User: How does a small helical protein grip a surface that mixes exposed hydrophobic side chains, lysine-rich loops and scattered acids? The target is 50S ribosomal protein L25 from Buchnera aphidicola.

Target sequence: MITINASKRNFCGTKNSRKLRLKNYFPSIIYGKKKSSILIQLKQDDILNLFNKNTLTNANFLIIIEDIQINVKLKEIQKHPFKNKFIHIDFVRI

Starting binder: SNELEEELEDLLEDFAEVREDARILERFMRRAYRYFREAERDGDPKEAREYERHLRELRRMRRKAMRMLRKLRRQIRQVERKINQ

Backbone model:
């Protein structure tokens, strides 16, 4: 079981709530199973480390957002073409 | 004054960050639409309906981002007028 810690990414509210968009995080999305889509942010180092230790294709993940745990599979990854960093990841609930 | 210029810089930075989020949502929407079309081509109506739901939610998120951009633009204009007084 591969576990990923994530936080929600917000568009509205005060600048402080938007400041959760920290350096070295990137946006990702969780959807599917007739449940609400959740925009999240993931830490680059956490995901880079997972790639270095595991093959991520066809893997199942447990995403932890505060007290919520969501089982997902990887749908699509976008990496930067010239830098070792992620741009976006799409996750689908299982 | 320096205080007004610092406020303007903060607002411009905030505006740029929210605008980037709107662009990210547009990219998620384009991918979701591609997957919707694939589900239709593959004859999988349950999958197609899931992507339609996802698209609706992404559009709602983008609308929230666009409302924030309008609010920030108004605040920027207010500060610019004060600087130019």
């Amino acid at each position: 079981m591969i576990t990923i810690n994530a936080s929600k990414r917000n568009f509205c509210g005060t600048k402080n709530s938007r400041k959760l968009r920290l350096k070295n995080y990137f946006p990702s999305i969780i959807y599917g199973k007739k449940k609400s889509s959740i925009l999240i942010q993931l830490k680059q180092d956490d995901i880079l480390n997972l790639f270095n230790k595991n093959t991520l294709t066809n893997a199942n993940f447990l995403i932890i957002i505060e007290d919520i745990q969501i089982n997902v599979k990887l749908k699509e990854i976008q990496k930067h073409p010239f830098k070792n960093k992620f741009i976006h990841i799409d996750f689908v609930r299982i | 004054s320096n205080e007004l210029e610092e406020e303007l810089e903060d607002l411009l930075e905030d505006f740029a960050e929210v605008r980037e989020d709107a662009r990210i949502l547009e990219r998620f929407m384009r991918r979701a639409y591609r997957y919707f079309r694939e589900a239709e081509r593959d004859g999988d109506p349950k999958e197609a309906r899931e992507y339609e739901r996802h698209l609706r939610e992404l559009r709602r998120m983008r609308r929230k981002a666009m409302r924030m951009l309008r609010k920030l633009r108004r605040q920027i204009r207010q500060v610019e007028r004060k600087i130019n007084q």

Expert: It has to cover the greasy patches while giving nearby charges suitable partners. All structures and binding changes here are computed, not measured. Each candidate is compared with the parent sequence, the best design so far.

User: What about Y35I with E50Q? In the binder's first helix, Y35 touches target K75 and hydrogen-bonds to E76. In the second, E50 bonds to the backbone of target K33 and K34.

Expert: Predicted binding is much weaker. Isoleucine still touches target K75 but has no hydroxyl for E76, and glutamine only rests against target G32. Either loss of hydrogen bonding could be responsible.

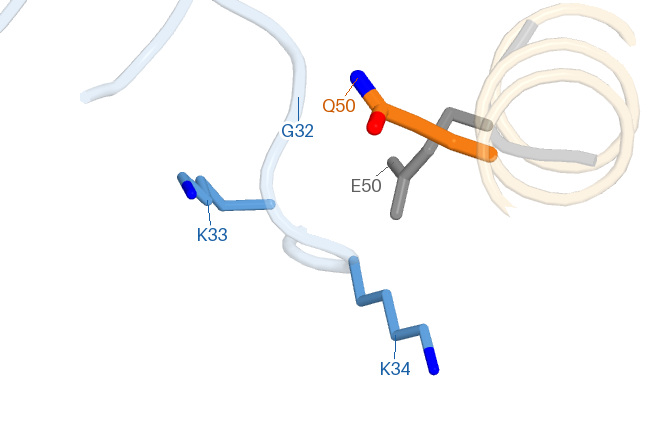
E50Q near target G32, K33 and K34, with the old side chain gray, the new one orange and target residues blue. Throughout, dashed lines are the polar contacts of just the one model drawn; some don't hold up in repeat predictions, and the text doesn't count them.

User: And F28N, R31Q, Y35I and H54K? Binder F28 sits against target S28, I29, L39, H88 and D90. Binder R31 pairs with target D90, Y35 bonds to E76, and H54 bonds to S37.

Expert: This candidate has weaker predicted binding and a different pose. Asparagine meets target Y31, lysine grazes the lysine-rich loop, and glutamine and isoleucine find no lasting partner. Losing both a ring and a salt bridge may unseat the helix.

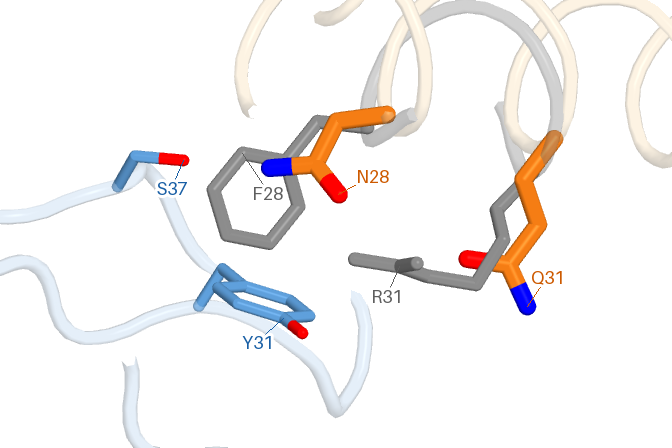
F28N and R31Q near target Y31 and S37, with the old binder overlaid on the new pose.

User: Binder R34 forms a salt bridge with target E76, and K64 touches target C12. What do R34I and K64Y do?

Expert: They weaken predicted binding. Tyrosine keeps the C12 contact, but isoleucine leaves the interface, making the lost charge pair the likelier cause.

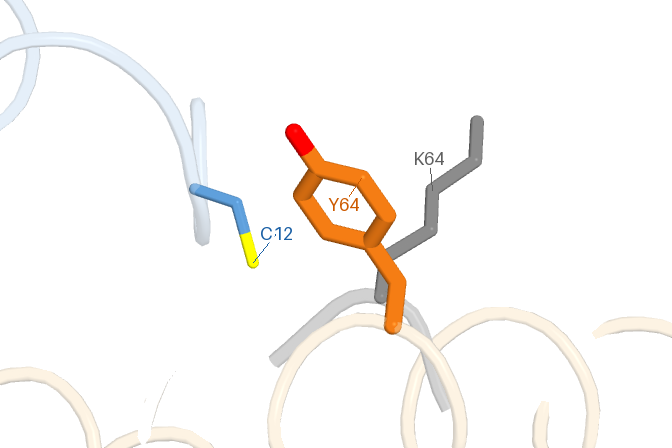
K64Y beside target C12.

User: Suppose R31E replaces the binder's partner for target D90, while R53M replaces an arginine lying against target K34?

Expert: Binding is predicted to be far weaker, with no reliable pose to inspect. Glutamate would face target E76 and D90, so repulsion is plausible, though R53M may contribute.

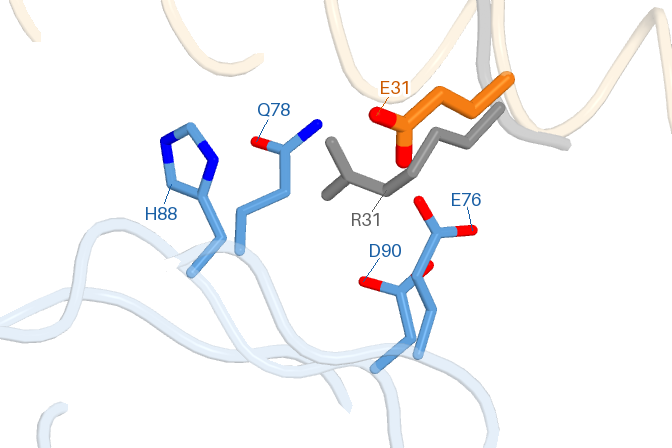
R31E overlaid on the earlier pose, near target E76, Q78, H88 and D90.

User: How about D14Q, R31S, Y35Q and R53L? Binder D14 pairs with target R18, R31 with D90, and Y35 with E76, while R53 touches K34.

Expert: The result is much weaker predicted binding. Serine hydrogen-bonds to target E76 and D90, and the glutamine at 14 touches G13, but both salt bridges are gone. The other new side chains make only glancing contact, and binder E50 lets go of target K34. Neutral groups seem poor substitutes for these charges.

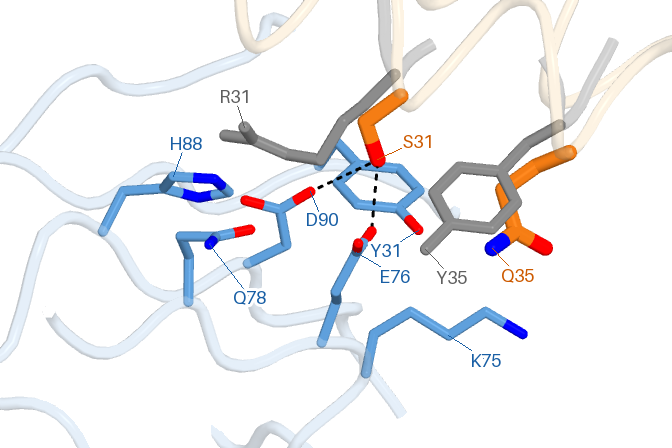
R31S and Y35Q near target Y31, K75, E76, Q78, H88 and D90.

User: Binder L25 rests on target F11, and F28 covers the patch around target I29 and L39. What happens with L25Y and F28A?

Expert: Predicted binding becomes far weaker, and no dependable pose emerges. Alanine probably leaves the patch uncovered, while tyrosine may crowd target F11.

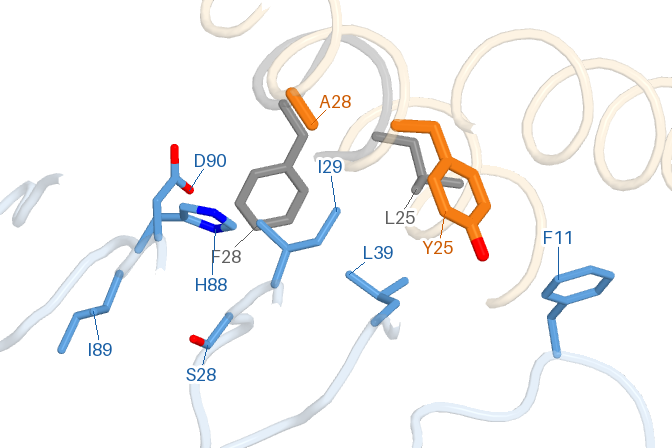
F28A and L25Y near target F11, S28, I29, L39, H88, I89 and D90.

User: And E17N with R34Q? Binder E17 just brushes target R21, while R34 pairs with target E76.

Expert: Weaker binding is predicted. Asparagine still brushes target R21, but glutamine has no steady partner. This again suggests that target E76 favors a positive neighbor.

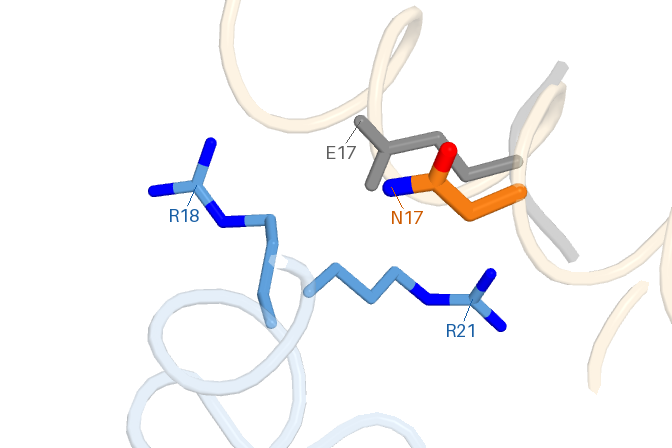
E17N near target R18 and R21.

User: What about I24T and K46E? Binder I24 lies against target P27, and K46, in the second helix, has no regular contact.

Expert: Predicted binding is stronger, and this becomes the parent sequence. Threonine keeps the P27 contact, while glutamate forms a salt bridge with target K34. Reversing a charge beside that lysine-rich loop could explain the gain, though neither mutation appears alone.

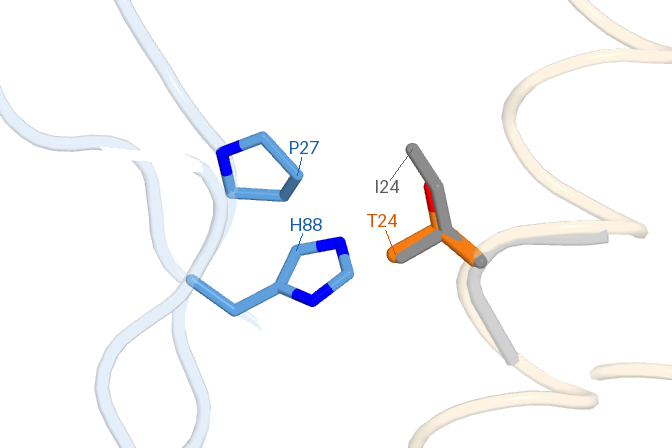
I24T beside target P27 and H88.

User: In this parent, binder E17 touches target R21, and E50 bonds to the backbone of target K34. How do E17N and E50D fare?

Expert: The pair gives weaker predicted binding. Asparagine stays against target R21, and aspartate bonds to the backbone of target K33 and K34. The contacts offer no clear explanation, although E17N removes a negative charge near an arginine.

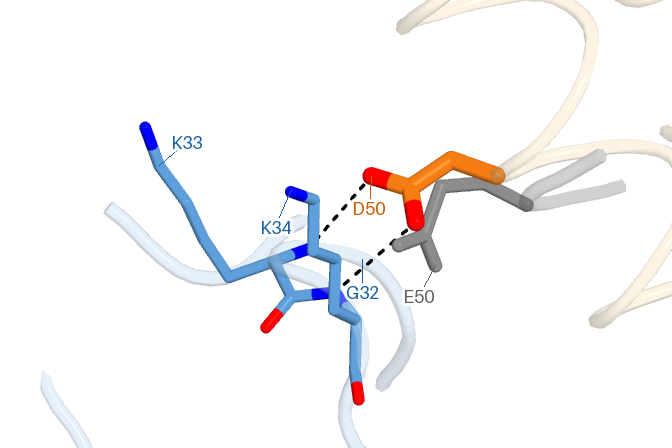
E50D beside target G32, K33 and K34.

User: Consider T24Q, L25W, R27N and F28Y. Binder T24 touches target P27, L25 touches F11, R27 touches H88, and F28 covers the I29 patch.

Expert: Predicted binding is much weaker. Tryptophan reaches target F11 and L39, and tyrosine bonds to target R9 and H88. However, glutamine leaves P27, asparagine loses H88, and binder D21, H54 and M61 shed contacts. The larger side chains may disturb the fit of both helices.

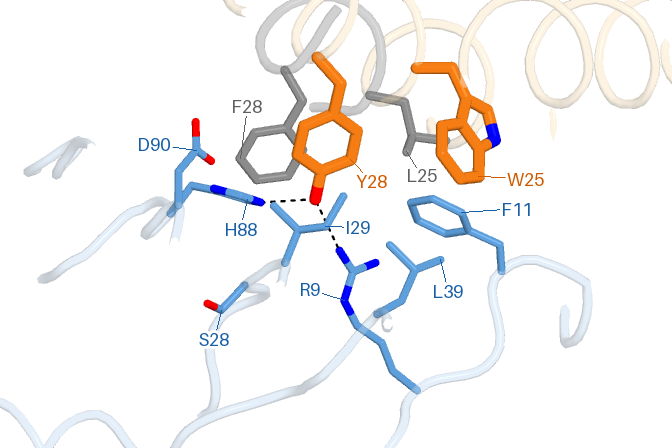
F28Y and L25W near target R9, F11, S28, I29, L39, H88 and D90.

User: What of D21N, R27A, E47D and H54A? Binder D21 forms salt bridges with target R9 and R21, and R27 touches H88. Binder E47 has no steady partner, while H54 meets target I29, Y31 and S37.

Expert: Together they strengthen predicted binding, so they are carried forward. Asparagine bonds to target R9 and stays on F11, the alanine at 54 touches target Y31, and positions 27 and 47 graze H88 and K33. Binder T24 now also reaches target F11 and H88. Smaller side chains may let the helices settle better, but no single mutation can be credited.

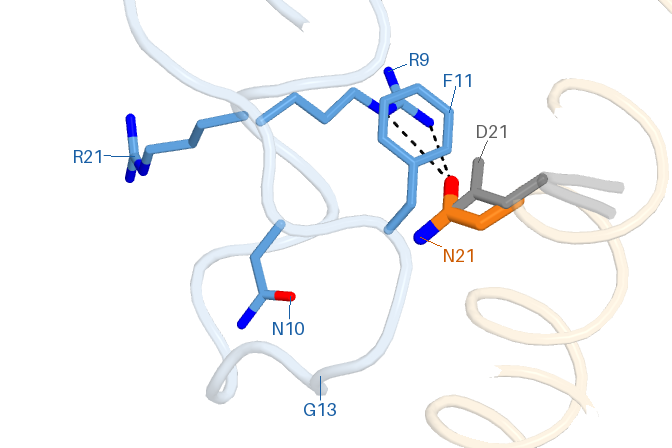
D21N near target R9, N10, F11, G13 and R21.

User: And L25Y, R31Y, E50D and K64T? Binder L25 touches target F11, R31 bonds to H88 and D90, E50 holds the K34 backbone, and K64 touches C12.

Expert: Here predicted binding is far weaker, and the pose is too uncertain to read. Losing the arginine's charge and enlarging position 25 are both suspects, echoing earlier candidates.

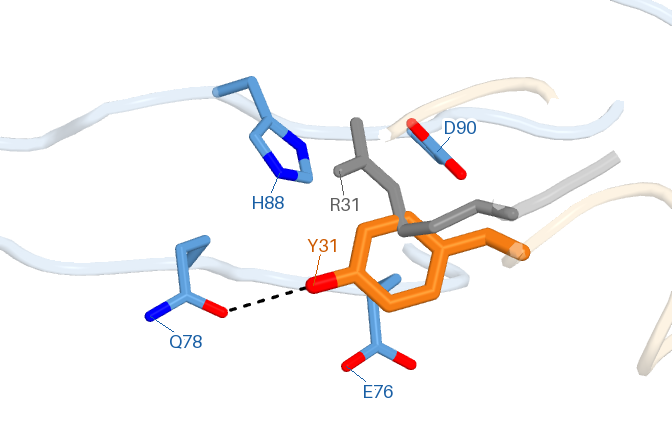
R31Y near target E76, Q78, H88 and D90.

User: Binder V18, in the first helix, skims target G13 and T14, while E50 touches target K33 and bonds to the K34 backbone. What about V18M with E50D?

Expert: Stronger predicted binding makes this the new parent sequence. Methionine lies against target C12 and G13, and binder N21 switches its hydrogen bond from target R9 to the F11 backbone. Aspartate preserves the glutamate's contacts. Since E50D also appears in weaker candidates, methionine's longer reach is the likelier benefit.

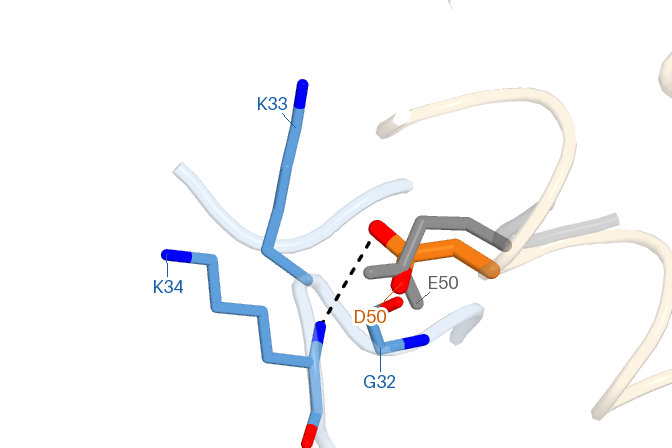
E50D next to target G32, K33 and K34.

User: What do L25N and K64W do, given that binder L25 rests on target F11 and K64 on target C12?

Expert: Predicted binding gets weaker. Tryptophan touches both residues, but asparagine hardly reaches F11, and binder L58 loses target I29. A polar amide is probably a poor cover for the F11 ring, though the bulky tryptophan may also interfere.

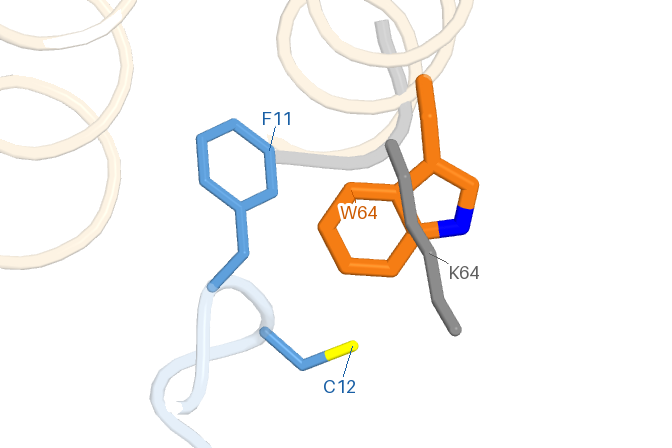
K64W beside target F11 and C12.

User: How about E17Y, N21L, E57S and M68W? Binder E17 now lacks a steady partner, and N21 bonds to the target's F11 backbone. Binder E57 bonds to target S36 and S37, and M68 touches T14.

Expert: This candidate is predicted to bind more weakly. Tyrosine bonds to the target's N10 backbone and touches R18 and L22. But leucine touches F11 without a hydrogen bond, serine loses contact, and tryptophan only grazes target C12. The lost polar contacts may outweigh the additions.

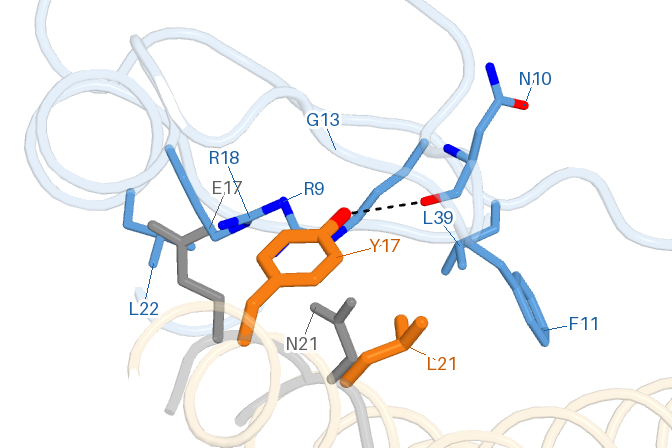
E17Y and N21L near target R9, N10, F11, G13, R18, L22 and L39.

User: And D10E, D14S, E17I and R31I? Binder D10 and E17 have no regular contacts, D14 brushes target K15, and R31 bonds to target H88 and D90.

Expert: Predicted binding comes out weaker. Serine bonds to target N16, which the new residues at 10 and 17 skim. The isoleucine at 31 touches target E76 and D90 but cannot balance their charge, a likely cost. Binder A32 and Y35 also lose target Y31.

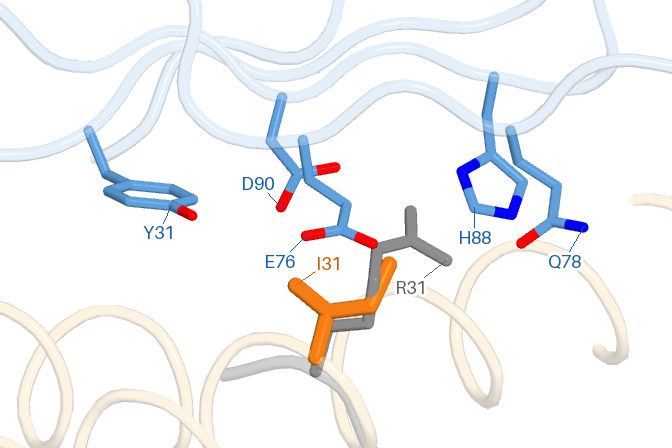
R31I near target Y31, E76, Q78, H88 and D90.

User: Which design is best overall?

Expert: The candidate that adds V18M and E50D, which also inherits I24T, K46E, D21N, R27A, E47D and H54A. Its predicted binding is much stronger than the starting design's, and its modelled interface is confident.

Final binder: SNELEEELEDLLEDFAEMRENARTLEAFMRRAYRYFREAERDGDPEDARDYERALRELRRMRRKAMRMLRKLRRQIRQVERKINQ

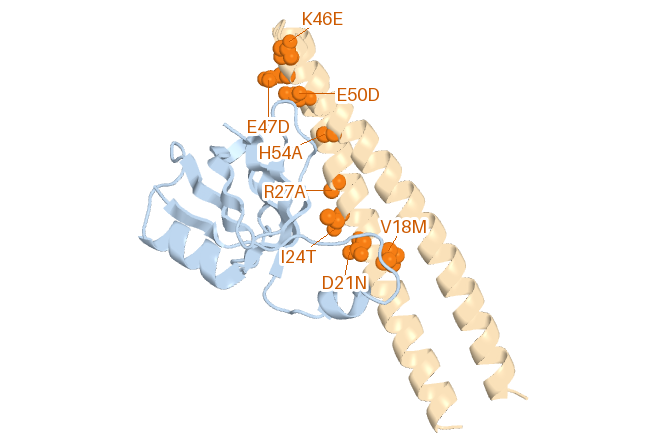
The final complex, with the target pale blue, the binder pale orange and side chains that differ from the start as orange spheres.

User: So what does this target want from a binder?

Expert: The predictions favor a hydrophobic center with matched polar edges, although mutations always come in groups, so individual roles are inferred. In the center, binder F28 covers target P27, I29, L39 and H88, while L25 and T24 meet target F11. Binder M18 reaches target C12 and G13, and N21 hydrogen-bonds to the F11 backbone.

The target's acids, E76 and D90, favor arginines at binder positions 34 and 31, plus a tyrosine hydroxyl at 35. Its lysine-rich loop suits acids: binder D50 holds the backbone of target K34, and E46 may help, though its salt bridge does not persist in the final model. Binder E57 bonds to target S36 and S37, and alanine suffices at binder positions 27 and 54.

The predictions argue against removing either arginine's charge, replacing binder F28 or Y35, or making position 25 polar or aromatic. Large rings at binder positions 64 and 68 appear only in candidates with weaker predicted binding.